# An antibody Fv against the exodeoxyribonuclease 7 small subunit

This site posed a mixed chemical problem: a tail rich in lysine and arginine lay beside helices whose acidic and basic side chains were interspersed with small nonpolar ones. A binder had to accommodate both charges while finding surface to pack against. The target was the exodeoxyribonuclease 7 small subunit from Desulfobacteraceae. All structures and binding outcomes here were computed, not measured.

Target sequence: MPRKKTFESTLMQLEEIVRELESGTLTLEESIKKFETGMACSKYCLQTLDKTEKKITLLMKDSQGDLVEEPFNHES

Starting Fv: VH: EVQLLESGGGLVQPGGSLRLSCAASGLTLSSYDMTWVRQAPGKGLEWVSGIESDEGDTYYADSVKGRFTISRDNSKNTLYLQMNSLRAEDTAVYYCAKDDPIDFYIDYWGQGTLVTVSS VL: DIQMTQSPSSLSASVGDRVTITCRSSQGIDDYLAWYQQKPEKAPQSLIYAASTLQSGVPSRFSGSGSGTDFTLTISNLQPEDFATYYCQQVKMWPSTFGGGTKVEIK

Modelled complex:
Amino acid sequence: MPRKKTFESTLMQLEEIVRELESGTLTLEESIKKFETGMACSKYCLQTLDKTEKKITLLMKDSQGDLVEEPFNHES
Amino acid sequence: EVQLLESGGGLVQPGGSLRLSCAASGLTLSSYDMTWVRQAPGKGLEWVSGIESDEGDTYYADSVKGRFTISRDNSKNTLYLQMNSLRAEDTAVYYCAKDDPIDFYIDYWGQGTLVTVSS
Amino acid sequence: DIQMTQSPSSLSASVGDRVTITCRSSQGIDDYLAWYQQKPEKAPQSLIYAASTLQSGVPSRFSGSGSGTDFTLTISNLQPEDFATYYCQQVKMWPSTFGGGTKVEIK
């Protein structure tokens, strides 16, 4: 069974990492490590949003025969 | 400080049962995949069982499937391994481990608890 | 399940040596390969993840390489604190299986 990530689970993990960093209970080394994990979670979420944006763009092109590039809230 | 602290190991007869506990501090267990890893004396590491974050799907090594049950109690921030029908080959130090959410490697290990199965 | 074959099972080396440990998976695992260091009577510690990314605080004399099925851990300029047992683990699939370990001993 492949191990998997989802956008929702990763976003929840990012939120928990932020809470843990704000707790004041971590050593400097633990905080650096946890911050790096948080950046990796954020990168995964941004990459997932970018893939979703490209899929939406492709679906709009298919329905209209041309690529439609219009601004929307997720520009990654 | 992040800590994983195992307890519940000891001497047990073959066919017996034992429940291991892993108390976590400095992290919320339910937000992460959690793993039990064991090491028989003088031997290598063996992956035993894992529980996924969120919905909590569980996985087992073939050597323990049907005899061991991984679970967690979120209100106590504690991971468990229920071990039934114990055999001599289950003798090992058992480690509680936290997996990284992105790259899935074990980023925190407990200190381990010894289980000895002997008549 | 994915079998992990690690070699050698042990090696002897001197301070300053360059040592190489290999790990092979029975199936493709992309870069989902981790390395751990374990000293006697201690829990393992994360060394490398994603095949080649050094864990925070790990000296640059450690390096990891490979993808797919063949992976290598290299320790350049071996130091006294590097005498330990090293394990690989695939983390692509449940169960996330370990290699058999490599004990690095002082010559």
């Amino acid at each position: 069974m492949p191990r998997k990530k989802t956008f929702e689970s990763t976003l929840m993990q990012l939120e928990e990492i932020v809470r843990e960093l704000e707790s004041g209970t971590l050593t400097l080394e633990e905080s650096i490590k946890k911050f790096e994990t948080g950046m990796a979670c954020s990168k995964y979420c941004l990459q997932t949003l970018d893939k979703t944006e490209k899929k939406i763009t492709l679906l709009m092109k298919d329905s209209q025969g041309d690529l439609v590039e219009e601004p929307f809230n997720h520009e990654s | 400080e992040v800590q994983l602290l195992e307890s519940g190991g000891g001497l047990v007869q073959p066919g017996g049962s034992l429940r291991l506990s892993c108390a976590a501090s400095g992290l919320t267990l339910s937000s992460y995949d959690m793993t039990w890893v064991r090491q028989a004396p003088g031997k290598g590491l063996e992956w035993v069982s894992g529980i996924e974050s969120d919905e909590g799907d569980t996985y087992y090594a073939d050597s323990v499937k049907g005899r061991f049950t991984i679970s967690r109690d979120n209100s106590k921030n504690t991971l468990y391994l229920q071990m039934n029908s114990l055999r001599a080959e289950d003798t090992a130090v058992y480690y509680c481990a936290k997996d990284d959410p992105i790259d899935f490697y074990i980023d925190y290990w407990g200190q381990g608890t010894l289980v000895t199965v002997s008549s | 399940d994915i079998q992990m074959t690690q070699s050698p099972s042990s090696l002897s080396a001197s301070v300053g040596d360059r040592v190489t440990i290999t790990c092979r998976s029975s199936q493709g695992i992309d870069d989902y390969l981790a390395w751990y260091q374990q000293k006697p009577e201690k829990a393992p510690q994360s060394l490398i993840y994603a095949a080649s990314t050094l864990q925070s605080g790990v000296p640059s004399r450690f390096s990891g390489s490979g993808s797919g099925t063949d992976f290598t851990l290299t320790i350049s300029n071996l130091q006294p604190e590097d005498f330990a047992t090293y394990y690989c683990q695939q983390v692509k699939m449940w169960p996330s299986t370990f290699g058999g370990g490599t004990k690095v001993e002082i010559k």

Numbering is sequential along each chain. H: and L: mark the binder's heavy and light chains, and target residues carry no prefix.

## Round 1: L:S96H

Against the running best, still the starting design, L:S96H lost heavily on predicted affinity. L:Ser96, in CDR-L3, had hydrogen-bonded to Arg3 in the target's tail, whereas the histidine variant could not be placed reliably on the target. An imidazole ring may have been too bulky beside that arginine.

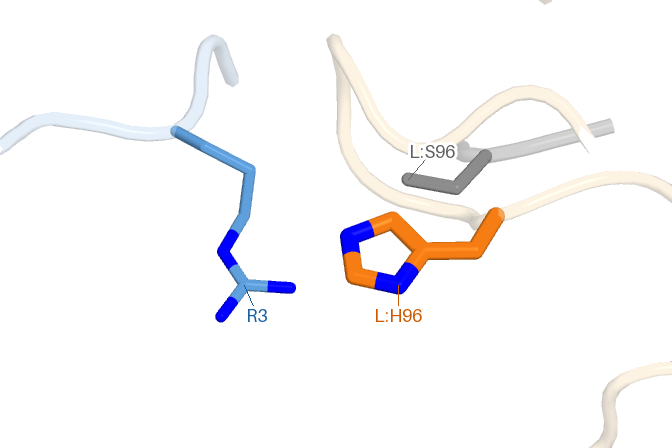
L:S96H beside Arg3, with the old side chain in gray, the new one in orange and the target in blue. Each close-up shows one of several predicted models, with close polar atoms joined by dashes; the discussion ignores those that don't recur across predictions.

## Round 2: H:G26V + H:F104Y

Our model estimated that H:G26V + H:F104Y boosted binding. In CDR-H1, H:Gly26 had only grazed the target, while valine packed against Glu20. In CDR-H3, H:Tyr104 kept the phenylalanine's packing on Arg3 and Lys5 and added hydrogen bonds to the backbone and side chain of Lys5, as its hydroxyl allowed. Several other contacts shifted, and either mutation could have supplied the gain. The pair became the running best.

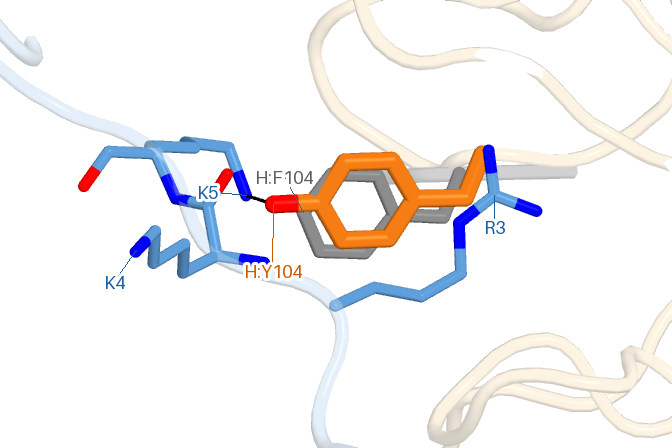
H:F104Y with Arg3, Lys4 and Lys5.

## Round 3: H:L27F + H:Y104R + H:Y105F

In the H:L27F + H:Y104R + H:Y105F variant, the predicted interaction was greatly weakened, and no dependable pose emerged. H:Leu27 had made little contact, H:Tyr104 had held the tail, and H:Tyr105 had hydrogen-bonded to Lys33. An arginine beside Arg3 and Lys5 might have been repelled, though the three mutations could not be separated.

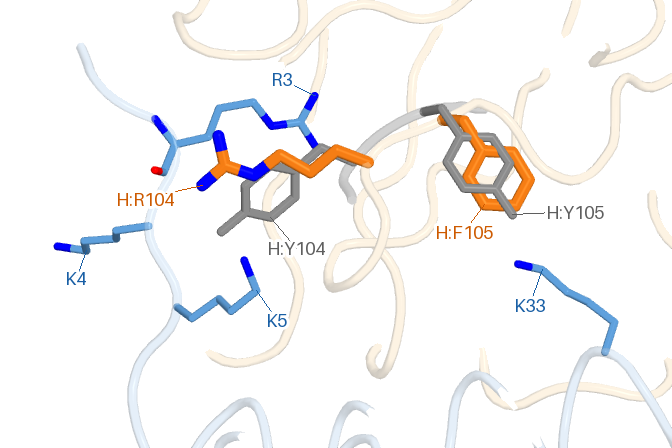
H:Y104R and H:Y105F laid onto the earlier design's pose, with Arg3, Lys4, Lys5 and Lys33.

## Round 4: H:P101L + H:Y104F

Against the running best, H:P101L + H:Y104F lost by a wide margin on predicted affinity, with the binding geometry left uncertain. H:Pro101 had rested against Gln13 and Thr37, and its ring would have constrained the CDR-H3 backbone. Because the starting design had accommodated H:Phe104, the larger, more flexible leucine was the likelier cause, although it was not tested alone.

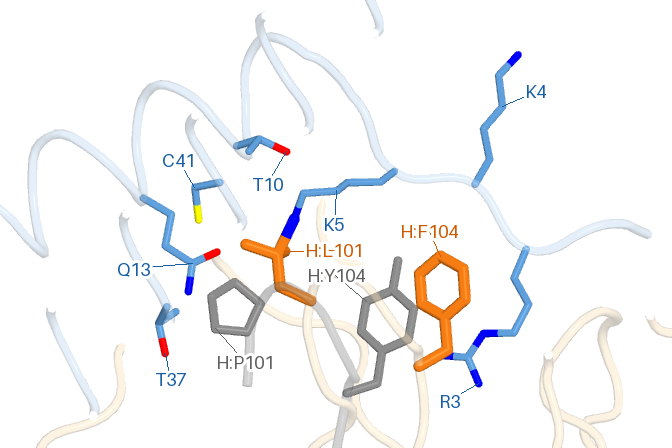
H:P101L and H:Y104F with Arg3, Lys4, Lys5, Thr10, Gln13, Thr37 and Cys41.

## Round 5: H:I102L

Our model estimated that H:I102L diminished binding. Both isomers packed against Lys5, Ala40 and Cys41 and made a backbone hydrogen bond to Lys5. Elsewhere, H:Tyr104 lost its bond to the Lys5 side chain, and L:Tyr49 its bond to Lys33. Isoleucine's branch near the backbone may have held CDR-H3 in a better shape for these surrounding contacts.

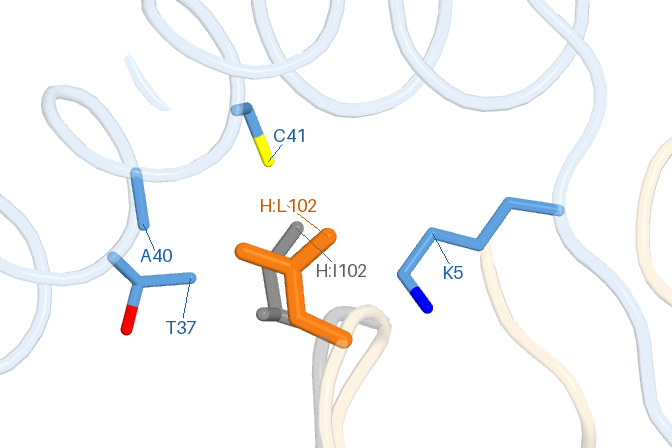
H:I102L with Lys5, Thr37, Ala40 and Cys41.

## Round 6: H:L29I + H:Y105F + L:S56Y

In the H:L29I + H:Y105F + L:S56Y variant, the predicted interaction was strengthened. In CDR-L2, L:Ser56 had hydrogen-bonded to Glu29, whereas tyrosine lay across Glu29, Ile32 and Lys33. L:Gln55 also gained packing on Lys33, while the hydrogen bonds to that lysine from H:Tyr105 and L:Tyr49 disappeared. Neither residue at H:29 made lasting contact.

A broad ring against isoleucine and the methylenes of two charged side chains plausibly outweighed the lost bonds, but its effect was not isolated. All three mutations were carried forward.

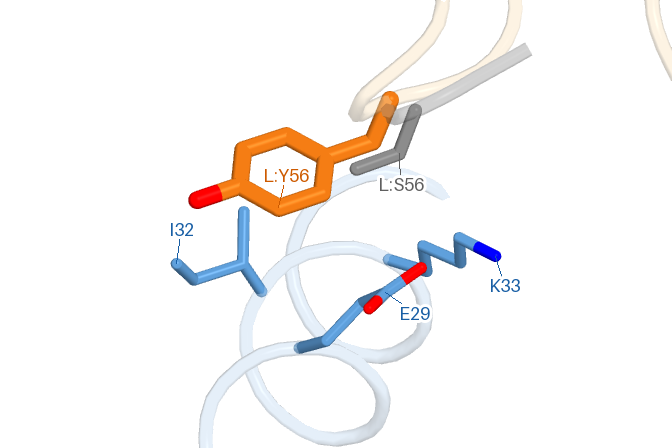
L:S56Y with Glu29, Ile32 and Lys33.

## Round 7: H:I102E

Against the running best, H:I102E lost badly on predicted affinity. The isoleucine's contacts with Lys5, Ala40 and Cys41 vanished, glutamate found no steady partner, and the Fv adopted a different pose. Despite the nearby lysine, this spot appeared too nonpolar to repay the cost of stripping water from a carboxylate.

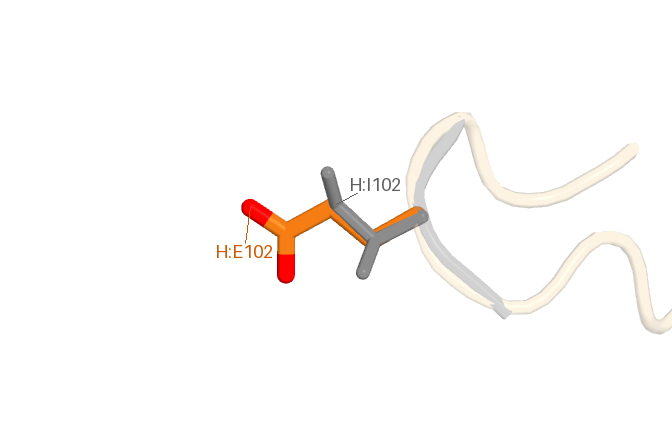
H:I102E, with the earlier binder laid onto the variant's pose and no target residue near enough to draw.

## Round 8: H:S31R + H:Y104F

Our model estimated that H:S31R + H:Y104F reduced binding. In CDR-H1, H:Arg31 kept the serine's backbone bond to Gln13 and its packing on Glu16, and also reached Met12, but formed no salt bridge. H:Phe104 packed along Arg3, Lys4 and Lys5 without the tyrosine's hydrogen bonds. Losing those bonds offered one explanation, although the arginine could also have contributed.

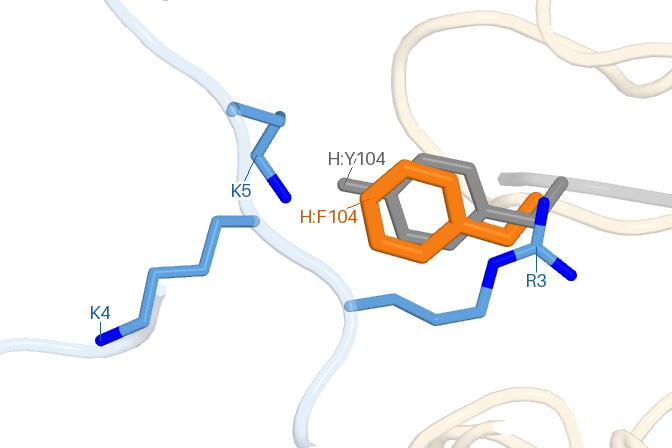
H:Y104F with Arg3, Lys4 and Lys5.

## Round 9: H:V26N + H:D33Q

In the H:V26N + H:D33Q variant, the predicted interaction was sharply weakened. H:Val26 had packed on Glu20 and made a backbone hydrogen bond to Arg19; asparagine lay against Thr25 instead. At H:33, also in CDR-H1, the aspartate's salt bridge to Arg3 became a neutral hydrogen bond. Weaker attraction to the basic tail was a plausible cause, entangled with the change at H:26.

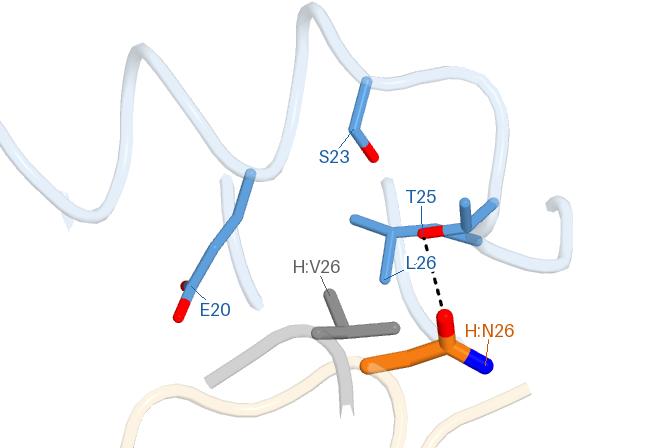
H:V26N with Glu20, Ser23, Thr25 and Leu26.

## Round 10: H:D100N

Against the running best, H:D100N won on predicted affinity. This CDR-H3 aspartate had scarcely reached Thr37, whereas asparagine hydrogen-bonded to it. H:Tyr104 also gained a bond to the Lys4 backbone. An amide of similar size can donate hydrogen bonds and sheds water more easily than a carboxylate, which probably suited this uncharged partner. The variant became the running best.

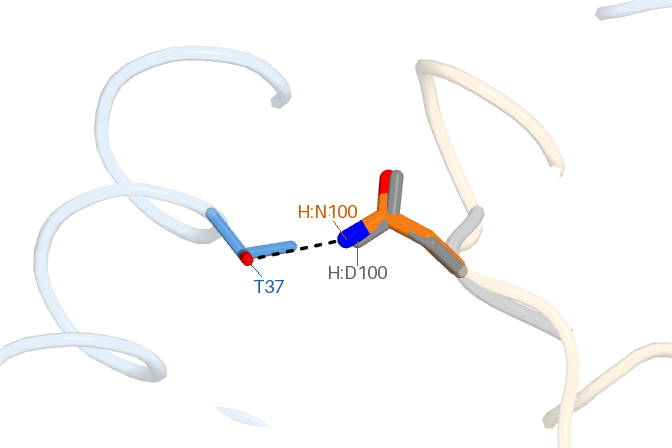
H:D100N beside Thr37.

## Round 11: H:V26R + H:S53L + H:I102L

Our model estimated that H:V26R + H:S53L + H:I102L greatly diminished binding. H:Arg26 left Glu20 for Thr25. In CDR-H2, H:Leu53 packed on Ser9 and Gln13 in place of the serine's hydrogen bond to Gln13. H:Leu102 additionally touched Thr10 and Tyr44 but lost the backbone bond to Lys5, and H:Glu1, H:Val2 and H:Thr28 each lost a contact. The extra packing apparently could not replace these interactions, and no single mutation could be blamed.

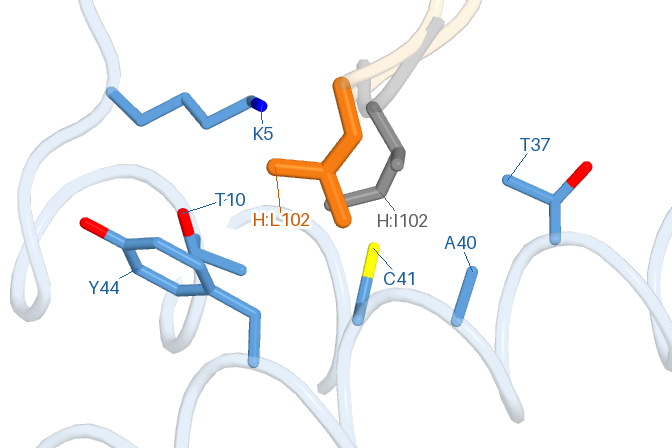
H:I102L with Lys5, Thr10, Thr37, Ala40, Cys41 and Tyr44.

## Round 12: H:S31N + H:Y104F

In the H:S31N + H:Y104F variant, the predicted interaction was weakened. H:Asn31 retained the backbone bond to Gln13 but not the packing on Glu16. H:Phe104 still lay against Arg3 and Lys5 but made no bonds to the Lys4 and Lys5 backbone. H:Tyr32 switched its hydrogen bond from Glu20 to Glu16, and H:Val2 left Glu30. As in round 8, the result suggested a useful hydroxyl at H:104, again confounded by a mutation at H:31.

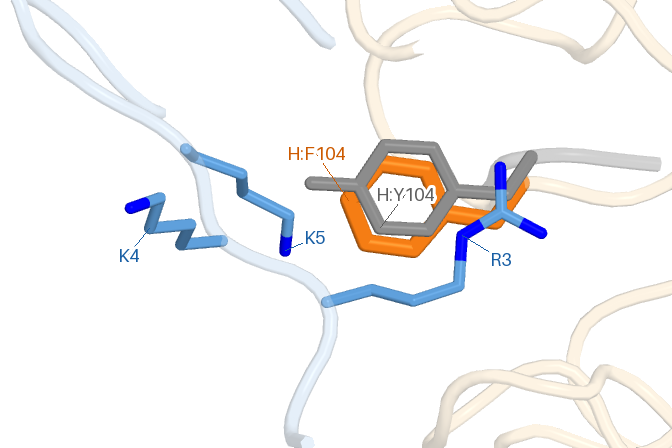
H:Y104F alongside Arg3, Lys4 and Lys5.

## Round 13: H:Y32L + H:Y108Q + L:W94Q

Against the running best, H:Y32L + H:Y108Q + L:W94Q fell far behind on predicted affinity. H:Tyr32 had packed on Glu16 and Glu20 and hydrogen-bonded to the latter; leucine touched only Gln13. H:Gln108 gained a bond to Lys34, which the tyrosine had merely brushed. In CDR-L3, L:Gln94 kept the tryptophan's backbone bond to Met1 and packing on Arg3 but stopped packing on Met1. Removing the two well-engaged rings probably cost more than the new contacts returned.

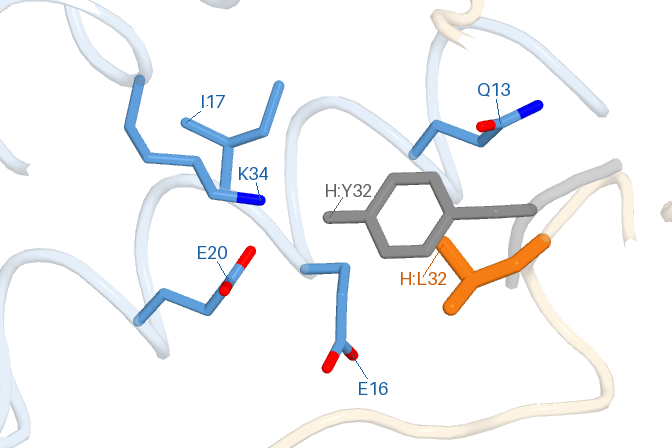
H:Y32L with Gln13, Glu16, Ile17, Glu20 and Lys34.

## Round 14: H:T58V

Our model estimated that H:T58V left binding essentially unchanged. Neither side chain at this CDR-H2 position made sustained contact with the target, so exchanging a hydroxyl for a methyl presumably mattered little. The running best kept threonine.

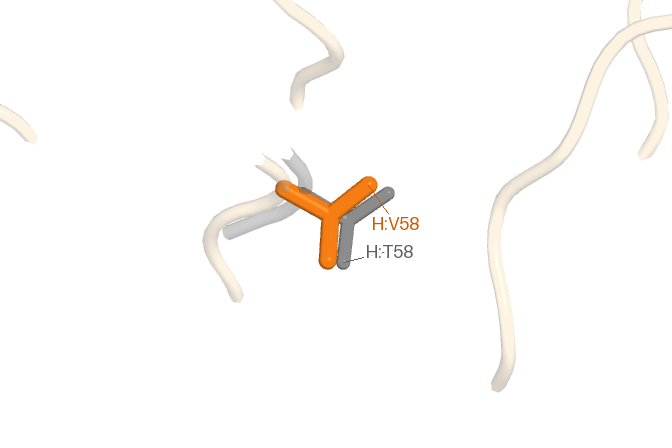
H:T58V, with no target residue near enough to draw.

## Round 15: H:N100D + H:I102L + L:Y56S

In the H:N100D + H:I102L + L:Y56S variant, the predicted interaction was much weaker. H:Asp100 lost the hydrogen bond to Thr37, H:Leu102 kept its packing but lost the backbone bond to Lys5, and L:Ser56 only grazed Glu29 where tyrosine had covered three residues. H:Pro101 and H:Tyr104 also lost some packing. The result agreed with rounds 5, 6 and 10, without showing each mutation's share.

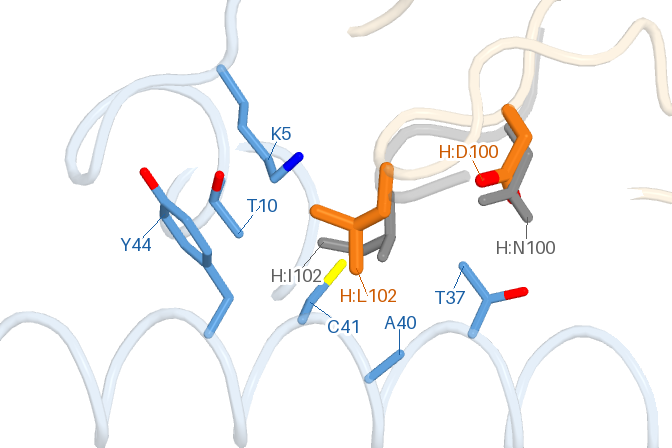
H:I102L and H:N100D with Lys5, Thr10, Thr37, Ala40, Cys41 and Tyr44.

## Round 16: L:S96T

Against the running best, L:S96T roughly tied on predicted affinity. Threonine packed on Arg3 where serine had hydrogen-bonded, and H:Asp54 lost contact with Ser9. Taken with the histidine result, this suggested that small size mattered more here than the hydrogen bond itself. Serine was retained.

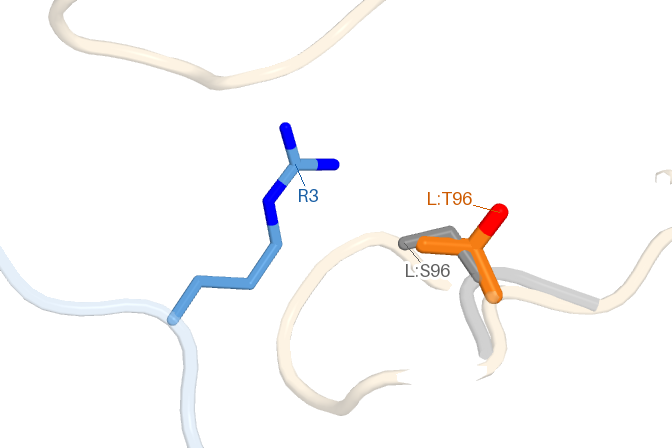
L:S96T beside Arg3.

## Round 17: L:W94A

Our model estimated that L:W94A severely diminished binding. Tryptophan had packed against Met1 and Arg3 and formed a backbone-to-backbone bond with Met1, while alanine hardly reached Met1. Heavy-chain contacts with Gln13, Glu16 and Glu20 were also lost. The indole thus appeared to secure the tip of the tail and help seat the whole Fv.

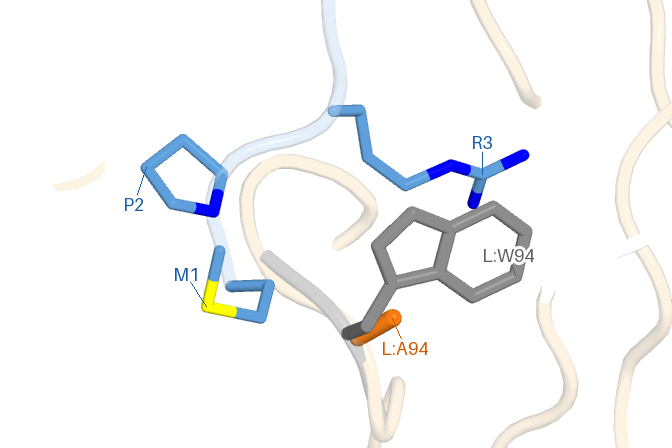
L:W94A with Met1, Pro2 and Arg3.

## The resulting design

The best design overall came from round 10 and carried H:G26V + H:L29I + H:D100N + H:F104Y + H:Y105F + L:S56Y. It was predicted to bind far better than the starting Fv, with a confidently modelled interface.

Final Fv: VH: EVQLLESGGGLVQPGGSLRLSCAASVLTISSYDMTWVRQAPGKGLEWVSGIESDEGDTYYADSVKGRFTISRDNSKNTLYLQMNSLRAEDTAVYYCAKDNPIDYFIDYWGQGTLVTVSS VL: DIQMTQSPSSLSASVGDRVTITCRSSQGIDDYLAWYQQKPEKAPQSLIYAASTLQYGVPSRFSGSGSGTDFTLTISNLQPEDFATYYCQQVKMWPSTFGGGTKVEIK

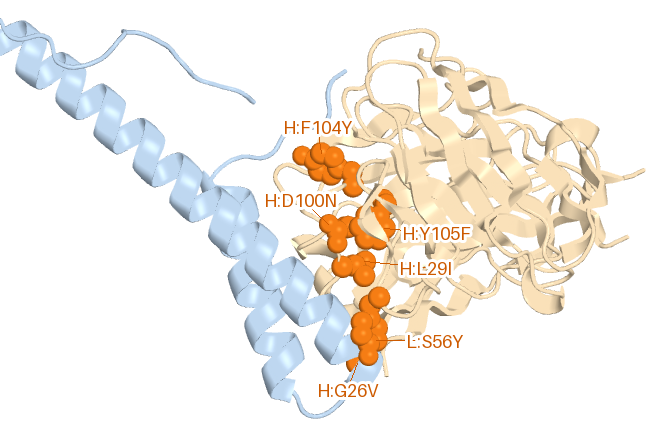
The final complex, with the target in pale blue, the binder in pale orange and the side chains changed from the start as orange spheres.

## What this target wants from a binder

At the basic tail, the predictions favored aromatic packing combined with acidic partners. L:Trp94 covered Met1 and Arg3, H:Asp33 and H:Asp99 formed salt bridges with Arg3, and a small serine or threonine fitted at L:96. Tyrosine at H:104 offered both a ring and hydrogen bonds to the tail's backbone, although it was never changed alone.

On the helices, they favored isoleucine at H:102 against Ala40 and Cys41, and neutral asparagine at H:100 beside Thr37. With less direct evidence, they also favored proline at H:101, tyrosine at L:56 across Glu29, Ile32 and Lys33, and H:Val26, H:Ser31 and H:Tyr32 along the face bearing Gln13, Glu16 and Glu20.

The clearest things to avoid were glutamate or even leucine at H:102, histidine at L:96, and trimming L:Trp94 to alanine. Combined mutations also cautioned against arginine at H:104 and removing the charge at H:33. Throughout, the predictions favored new contacts that left the existing hold on the tail and helices intact.